The target is the RNA-binding protein KhpA from Clostridia.

Target sequence: MKDILETIVKHLVENQDAVKITEVTKPENENLIEFKVNVAKEDMGKIIGKQGKNARAIRTVMKSVAAKERKKVDIEFAE

Starting minibinder sequence: SEEEEYEEAFKRATNKPVKVVIIAAMLLIRYARKGGKEEARLVKKAVKKNFKFAIKIAREDNEPDDVKLLRRILRLADRELDRIIQ

Here is the predicted structure of the unmutated complex.
């Protein structure tokens, strides 16, 4: 799951080396996976996109991946 | 190779949400190749759902070339997944 998210993000940004993905699973909800995606400041617009359409697409895809594994996913984008 | 088709389609797509869905399909199909029939059935469901979303976005954004591209890539994905599922 993390590898899919990382590959998608790296395909969208200019600075692939700045991409960092942190995965957190809380003990009280092991079926929820939280990702924090760090990208270079200049790439944030490419990840969010006009009216948030790119971020929505990333979340939609990752929700379908998580559902395949009977899990839920949250994604935070940060610079 | 079939992955070259996805990478080429990614480069050709104009709509960023469409680009996201194309790359996700390539990666999900890698999982299906490793996982066998049951994984391929789950991947097929996910890919179909994601492509329906992307086609809707491409139509809303008046990008008919992206719609054509998505249909072509979905046929490629379905063919490969069906070979695994058969």
């Amino acid at each position: 799951m993390k590898d899919i998210l990382e590959t998608i993000v790296k395909h969208l940004v200019e600075n692939q080396d700045a991409v960092k993905i942190t995965e957190v699973t809380k003990p009280e909800n092991e079926n929820l996976i939280e990702f924090k995606v760090n990208v270079a400041k200049e790439d944030m617009g490419k990840i969010i996109g006009k009216q948030g359409k790119n971020a929505r697409a990333i979340r939609t895809v990752m929700k379908s991946v998580a559902a395949k594994e009977r899990k839920k996913v949250d994604i935070e984008f940060a610079e | 190779s079939e992955e070259e088709e996805y990478e080429e389609a990614f480069k050709r797509a104009t709509n960023k949400p469409v680009k996201v869905v194309i790359i996700a399909a390539m990666l999900l199909i890698r999982y299906a190749r490793k996982g066998g029939k049951e994984e391929a059935r789950l991947v097929k469901k996910a890919v179909k759902k994601n492509f329906k979303f992307a086609i809707k976005i491409a139509r809303e954004d008046n990008e008919p070339d992206d719609v054509k591209l998505l249909r072509r890539i979905l046929r490629l994905a379905d063919r490969e997944l069906d070979r695994i599922i058969q």

Every structure and outcome here comes from computation, and none has been measured in an assay.

Can you tell me if mutating valine 20 to tyrosine compromises binding? Val20, in the binder's second helix, nestles against the target's Ile8, Leu12, Ala57 and Ile58.

Prediction: Yes, binding is severely compromised. The design has no reliable modelled placement on the target, so its contacts cannot be read, but a large ring with a polar tip probably fits this hydrophobic pocket poorly. The parent sequence, meaning the best design so far, is still the starting one.

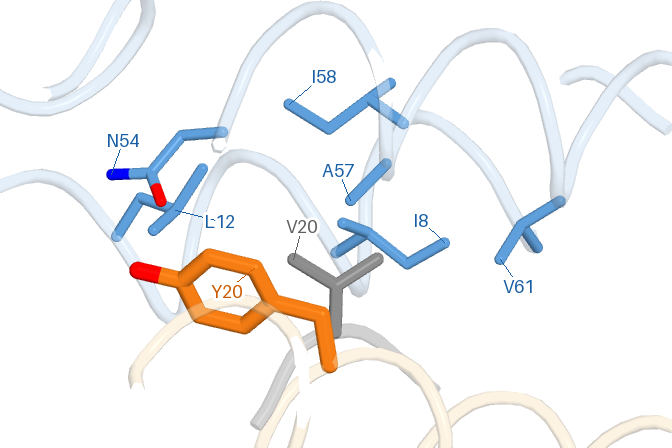
Valine 20 (gray) to tyrosine (orange), with the target's Ile8, Leu12, Asn54, Ala57, Ile58 and Val61 in blue. Dashes in these pictures mark polar contacts in a single prediction; a bond that most other predictions lack is treated as absent in the text.

Is glutamate 39 to tryptophan deleterious to binding? Glu39, in the binder's third helix, forms a salt bridge with the target's Lys68.

Prediction: Yes, highly deleterious, and the mutation is dropped. Trp39 lies against Lys68, and the binder's Pro17 gains contact with the target's Asn54. Neither appears to make up for the lost pairing of charges.

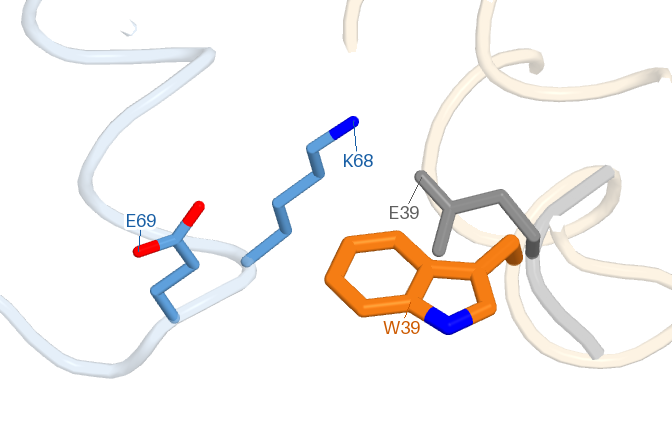
Glutamate 39 to tryptophan, with the target's Lys68 and Glu69.

Could you say whether asparagine 50 to serine is a favourable change? Asn50, in the binder's third helix, rests on the target's Val61 and hydrogen-bonds to its Ser64.

Prediction: No, it is very unfavourable, so the parent sequence stands. Ser50 only grazes the target's Thr60 and Val61, and the hydrogen bond is gone. The binder's Phe53 picks up the target's Arg56, while Pro17 leaves the target's Ala57. Serine is probably too short to fill the space.

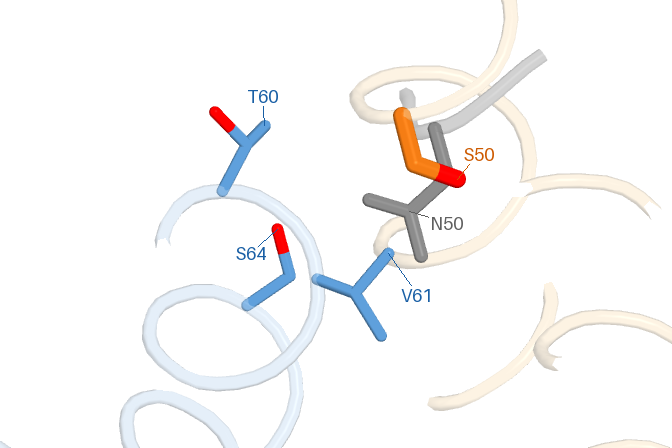
Asparagine 50 to serine, with the target's Thr60, Val61 and Ser64.

For binding to the target, is valine 20 to isoleucine an upgrade or a downgrade? The binder's Val20 occupies the pocket lined by the target's Ile8, Leu12, Ala57 and Ile58.

Prediction: An upgrade, and this design becomes the parent sequence. Ile20 keeps all those contacts and also reaches the target's Asn54. Isoleucine is branched and nonpolar like valine but one carbon larger, so it likely fills the pocket more completely without crowding it.

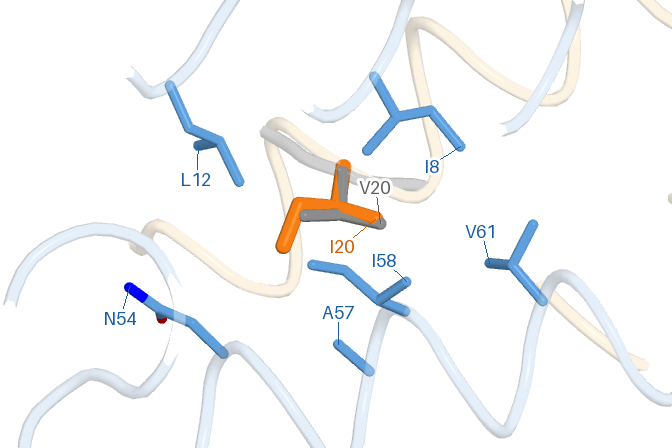
Valine 20 to isoleucine, with the target's Ile8, Leu12, Asn54, Ala57, Ile58 and Val61.

Does asparagine 50 to aspartate do anything to binding at all? The binder's Asn50 touches the target's Val61 and shares a hydrogen bond with its Ser64.

Prediction: Not really; it is neutral and is not carried forward. Asp50 preserves both interactions, and the binder's Ile20 now touches Val61 too. Aspartate has nearly the shape of asparagine, which seems to matter more here than its charge.

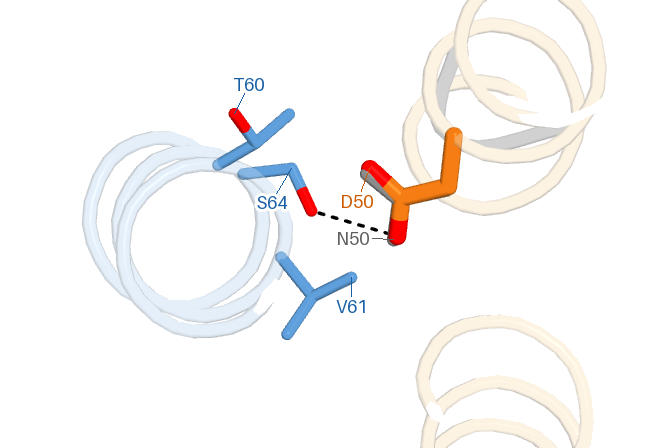
Asparagine 50 to aspartate, with the target's Thr60, Val61 and Ser64.

Can you tell me if isoleucine 23 to tryptophan compromises binding? Ile23, in the binder's second helix, leans on the target's His11.

Prediction: Yes, binding is badly compromised, and Ile23 stays. Trp23 contacts the target's Thr7 as well as His11, but the binder's Lys16 and Pro17 come away from the target's Asn54 and Ala57, respectively. The bulky ring may lever the start of the helix out of position.

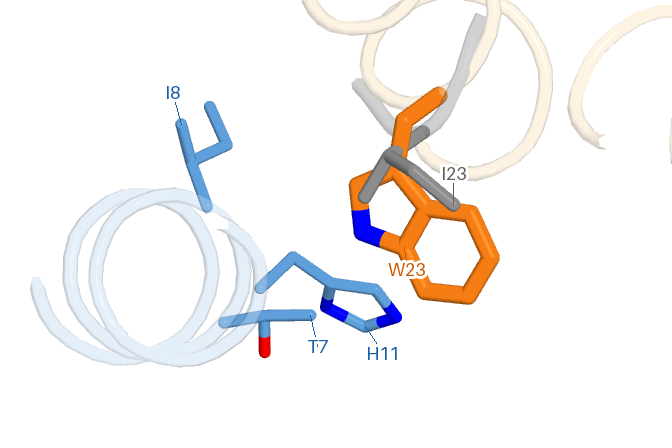
Isoleucine 23 to tryptophan, with the target's Thr7, Ile8 and His11.

Is phenylalanine 10 to asparagine deleterious to binding? Phe10, in the binder's first helix, sits against the target's His11.

Prediction: No, it is neutral, and the parent sequence is unchanged. Asn10 makes only a glancing contact with His11. The aromatic ring apparently contributes little, perhaps because the binder's Ile23 also covers that histidine.

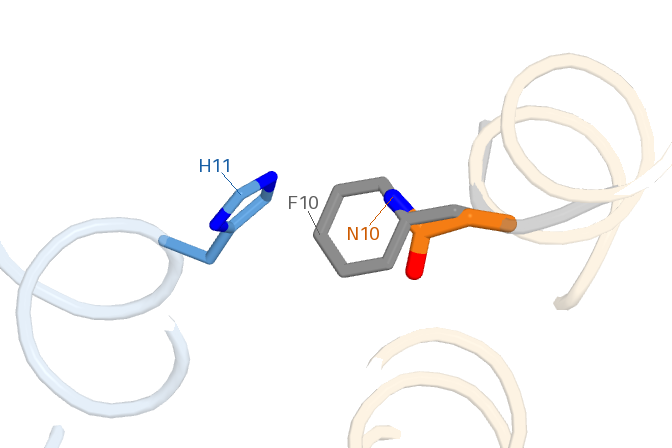
Phenylalanine 10 to asparagine, with the target's His11.

Could you say whether phenylalanine 53 to glutamate is favourable for binding? Phe53, in the binder's third helix, lies over the target's Ala57 and Thr60.

Prediction: No, it is strongly unfavourable and is discarded. Glu53 finds no lasting partner on the target. The methyl groups of alanine and threonine offer a surface for nonpolar packing, which probably suits a charged carboxylate poorly.

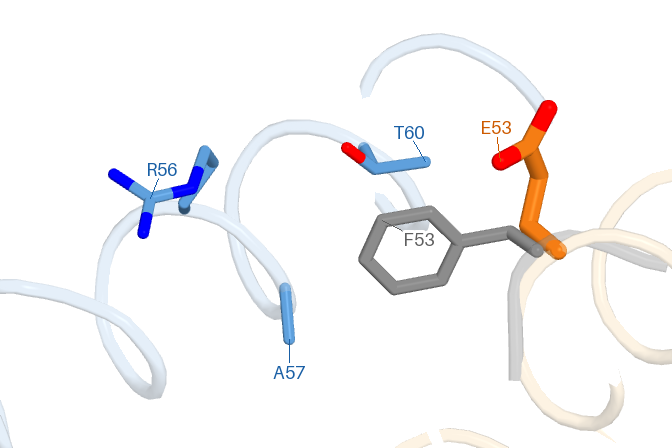
Phenylalanine 53 to glutamate, with the target's Arg56, Ala57 and Thr60.

Is the asparagine 50 to threonine design an upgrade or a downgrade? In the parent sequence, Asn50 meets the target's Val61 and hydrogen-bonds to its Ser64.

Prediction: A large downgrade, so Asn50 remains. Thr50 still touches Val61 but makes no hydrogen bond to Ser64. Threonine branches right beside the backbone and likely lacks the reach of asparagine or aspartate.

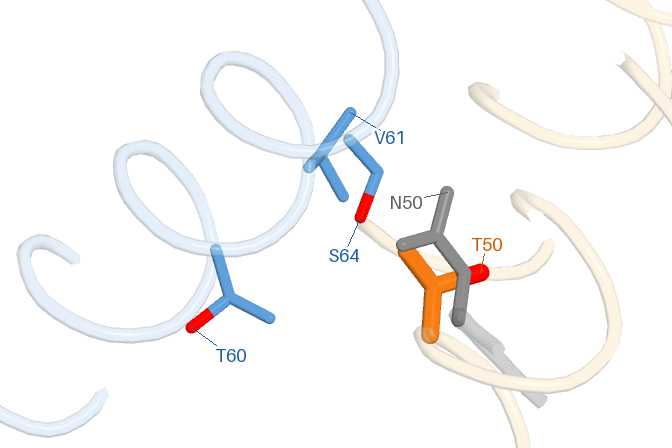
Asparagine 50 to threonine, with the target's Thr60, Val61 and Ser64.

Does tyrosine 31 to tryptophan do anything to binding? Tyr31, in the binder's second helix, rests against the target's Ile4 and hydrogen-bonds to its Asp3 and the backbone of its Met1.

Prediction: Yes, it weakens binding greatly and is not kept. Trp31 gives up those partners and lies against the target's Lys68, while the binder's Glu39 loses its salt bridge to that lysine. The ring may be getting in the way of a valuable charge pair.

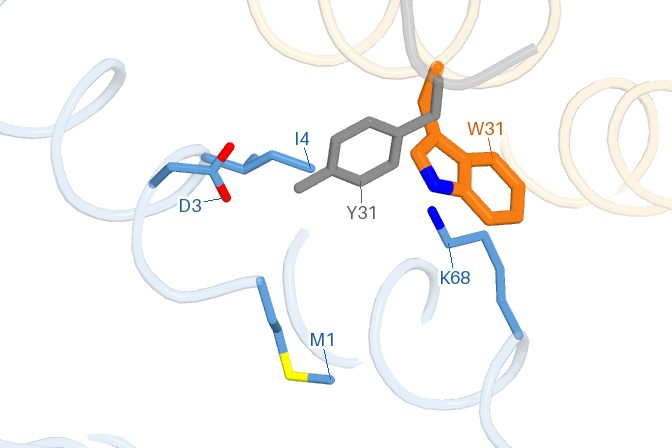
Tyrosine 31 to tryptophan, with the target's Met1, Asp3, Ile4 and Lys68.

Can you tell me if phenylalanine 53 to methionine compromises binding? The binder's Phe53 covers the target's Ala57 and Thr60.

Prediction: Yes, binding is compromised, though less than with glutamate, and Phe53 stays. Met53 touches the same residues, so the contacts alone do not explain the loss. A flexible nonpolar chain may be only a partial substitute for a broad, rigid ring.

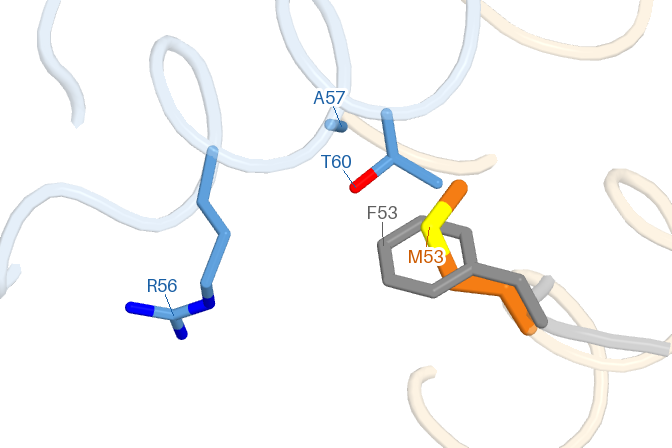
Phenylalanine 53 to methionine, with the target's Arg56, Ala57 and Thr60.

Is leucine 28 to tyrosine deleterious to binding? Leu28, in the binder's second helix, is tucked against the target's Ile4 and Val65.

Prediction: Yes, deleterious, and the parent sequence keeps its leucine. Tyr28 retains both contacts and adds a hydrogen bond to the backbone of the target's Val61, a residue the binder's Ile20 now also touches. These gains leave the decline unexplained, although fitting a larger, more polar side chain here may carry a cost.

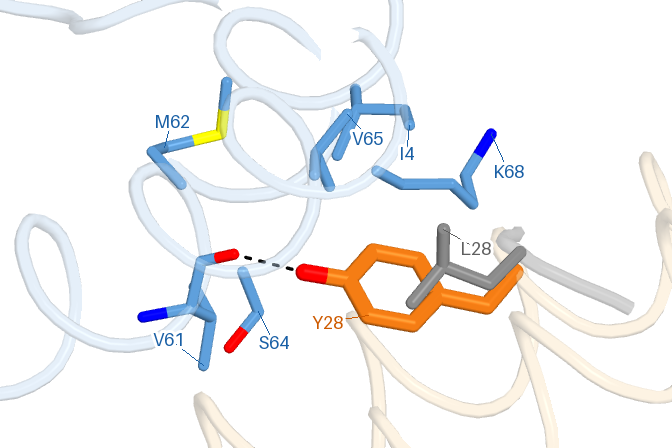
Leucine 28 to tyrosine, with the target's Ile4, Val61, Met62, Ser64, Val65 and Lys68.

Would you say asparagine 50 to tryptophan is a favourable change? The binder's Asn50 sits on the target's Val61, with a hydrogen bond to its Ser64.

Prediction: No, it is highly unfavourable and is set aside. Trp50 touches both residues and even hydrogen-bonds to Ser64. However, the binder's Pro17, Ile20 and Phe53 lose the target's Ala57, Ile8 and Thr60, respectively, which suggests that the large ring wedges the surfaces apart.

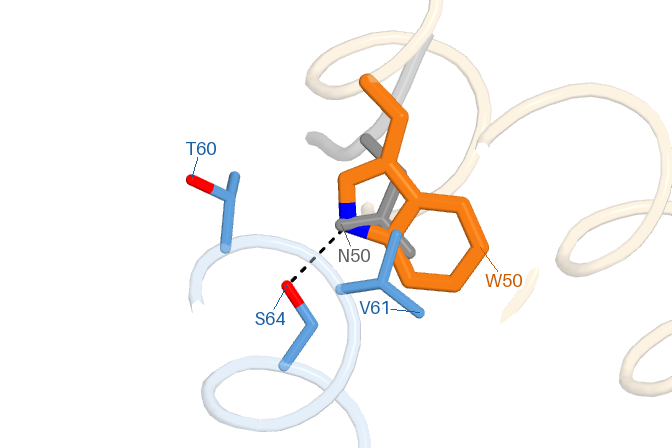
Asparagine 50 to tryptophan, with the target's Thr60, Val61 and Ser64.

For binding to the target, is glutamate 39 to aspartate an upgrade or a downgrade? The binder's Glu39 is paired with the target's Lys68 in a salt bridge.

Prediction: A steep downgrade, so Glu39 is retained. Asp39 has the same charge but makes no consistent contact with the target. Being one carbon shorter, it probably cannot bring that charge close enough to the lysine.

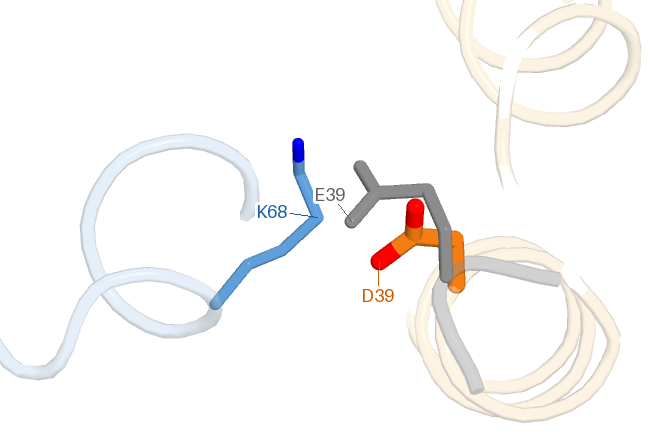
Glutamate 39 to aspartate, with the target's Lys68.

Does tyrosine 31 to glutamate do anything to binding? The binder's Tyr31 has hydrogen bonds to the target's Asp3 and Met1 backbone, and also contacts its Ile4.

Prediction: Yes, it strengthens binding, and Glu31 joins Ile20 in the parent sequence. Glu31 trades the tyrosine's contacts for a salt bridge with the target's Lys68. Unlike tryptophan at this position, it leaves the bridge from the binder's Glu39 intact, so the gain likely comes from both carboxylates holding the same lysine.

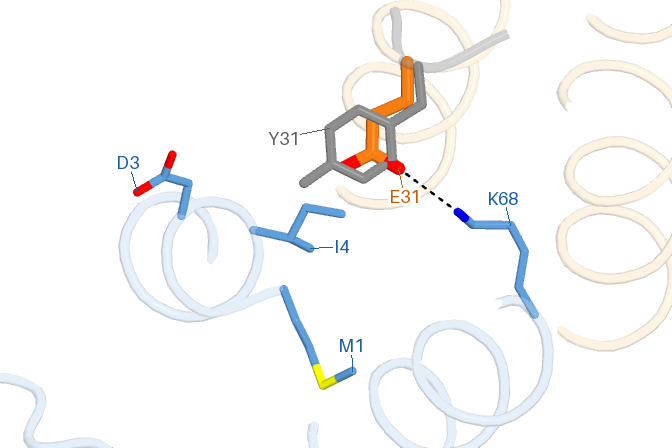
Tyrosine 31 to glutamate, with the target's Met1, Asp3, Ile4 and Lys68.

Can you tell me if asparagine 50 to leucine compromises binding? In the new parent sequence, Asn50 still touches the target's Val61 and hydrogen-bonds to its Ser64.

Prediction: No, binding is about the same, and the mutation is not adopted. Leu50 fits against the target's Thr60, Val61 and Ser64 without a hydrogen bond. The binder's Leu28 gains the target's Ile4, while Lys16 and Pro17 lose the target's Asn54 and Ala57. Leucine resembles asparagine and aspartate in length and branching, so good packing can apparently stand in for the hydrogen bond.

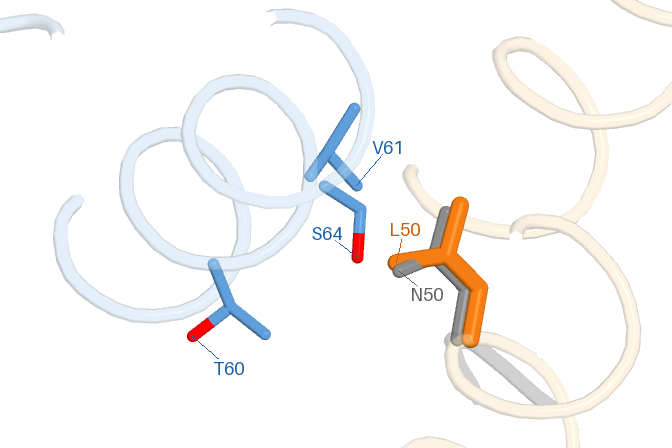
Asparagine 50 to leucine, with the target's Thr60, Val61 and Ser64.

Is lysine 16 to glycine deleterious to binding? Lys16, at the start of the binder's second helix, lies against the target's Asn54.

Prediction: No; it is advantageous, and Gly16 enters the parent sequence. Glycine only brushes Asn54, while Glu7 in the binder's first helix gains contact with the target's His11. The contacts offer no clear explanation. Removing the lysine may relieve crowding, or repulsion from the target's nearby Lys53.

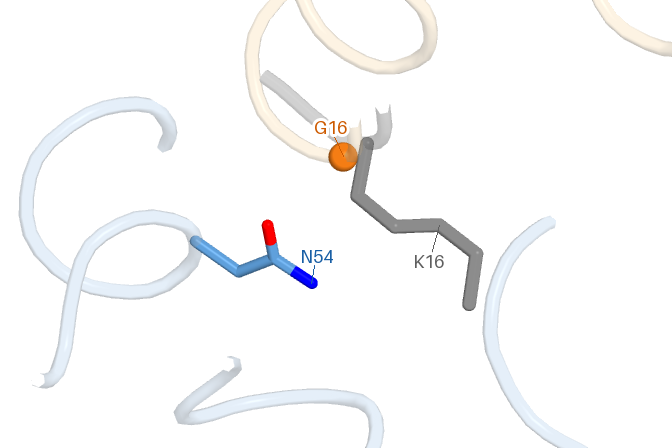
Lysine 16 to glycine, with the target's Asn54.

Could you say whether isoleucine 20 to tryptophan is favourable for binding? The binder's Ile20 is surrounded by the target's Ile8, Leu12, Asn54, Ala57 and Ile58.

Prediction: No, it is very unfavourable, and Ile20 stays. Of those partners, Trp20 keeps only Ile8 and Leu12. The binder's Glu7 and Pro17 lose the target's His11 and Lys53, while Ile23 gains the target's Thr7 and Leu28 gains its Ile4 and Lys68. The ring is probably too big for the pocket, as tyrosine seems to be, and shifts the binder.

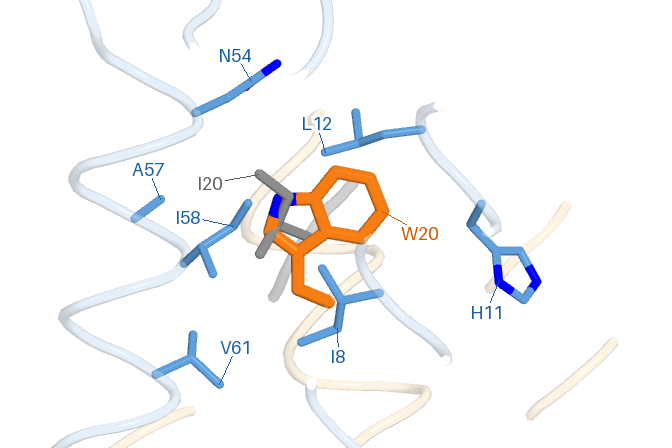
Isoleucine 20 to tryptophan, with the target's Ile8, His11, Leu12, Asn54, Ala57, Ile58 and Val61.

Is the leucine 42 to tryptophan design an upgrade or a downgrade? Leu42, in the binder's third helix, rests against the target's Lys68.

Prediction: Neither; it is a sideways move, and the parent sequence stands. Trp42 spreads over the target's Ser64, Val65 and Lys68, but the binder's Leu28 loses Val65 and its Val43 loses Lys68. The ring seems merely to take over packing that its neighbours otherwise supply.

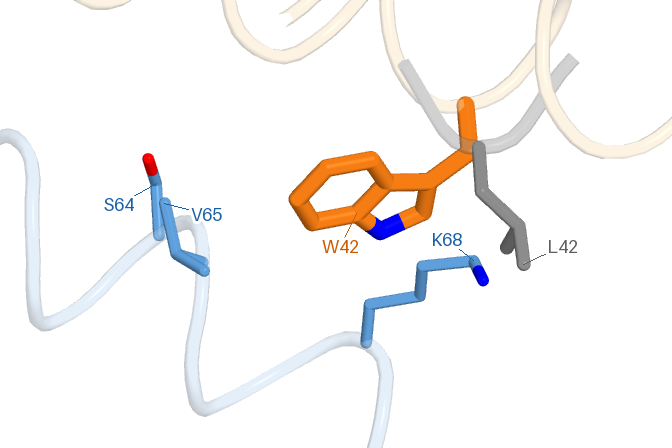
Leucine 42 to tryptophan, with the target's Ser64, Val65 and Lys68.

Which design is best overall?

Prediction: The one combining valine 20 to isoleucine, tyrosine 31 to glutamate and lysine 16 to glycine. It is expected to bind far better than the starting design, and its interface is modelled with confidence.

Final sequence: SEEEEYEEAFKRATNGPVKIVIIAAMLLIREARKGGKEEARLVKKAVKKNFKFAIKIAREDNEPDDVKLLRRILRLADRELDRIIQ

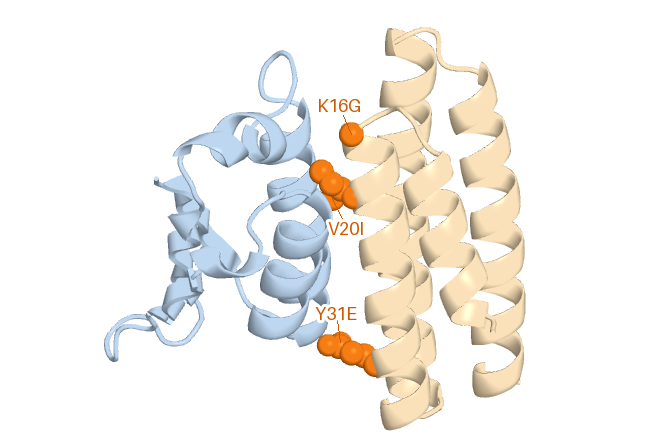
The whole final complex, with the target in pale blue, the binder in pale orange and the side chains that differ from the start as orange spheres.

What does this target want from a binder?

The predictions favour a closely fitted nonpolar core on the binder's second and third helices. Position 20 does best with isoleucine in the pocket around the target's Ile8, Leu12, Ala57 and Ile58; valine serves less well, and tyrosine and tryptophan fare far worse. Position 53 prefers phenylalanine over the target's Ala57 and Thr60, with methionine poorer and glutamate much poorer. Position 50, facing the target's Val61 and Ser64, accepts the similarly shaped asparagine, aspartate and leucine, but not the shorter serine and threonine.

They also favour glutamate at binder positions 31 and 39, both reaching the target's Lys68, and aspartate is no substitute at 39. Glycine does better than lysine at binder position 16, while position 10 can exchange its ring for asparagine with little effect.

The main things to avoid are breaking the Glu39 salt bridge and adding too much bulk. Tryptophan at binder positions 20, 23, 31, 39 or 50 and tyrosine at 28 all lower predicted binding, even where they make new contacts, and tryptophan at 42 brings no gain.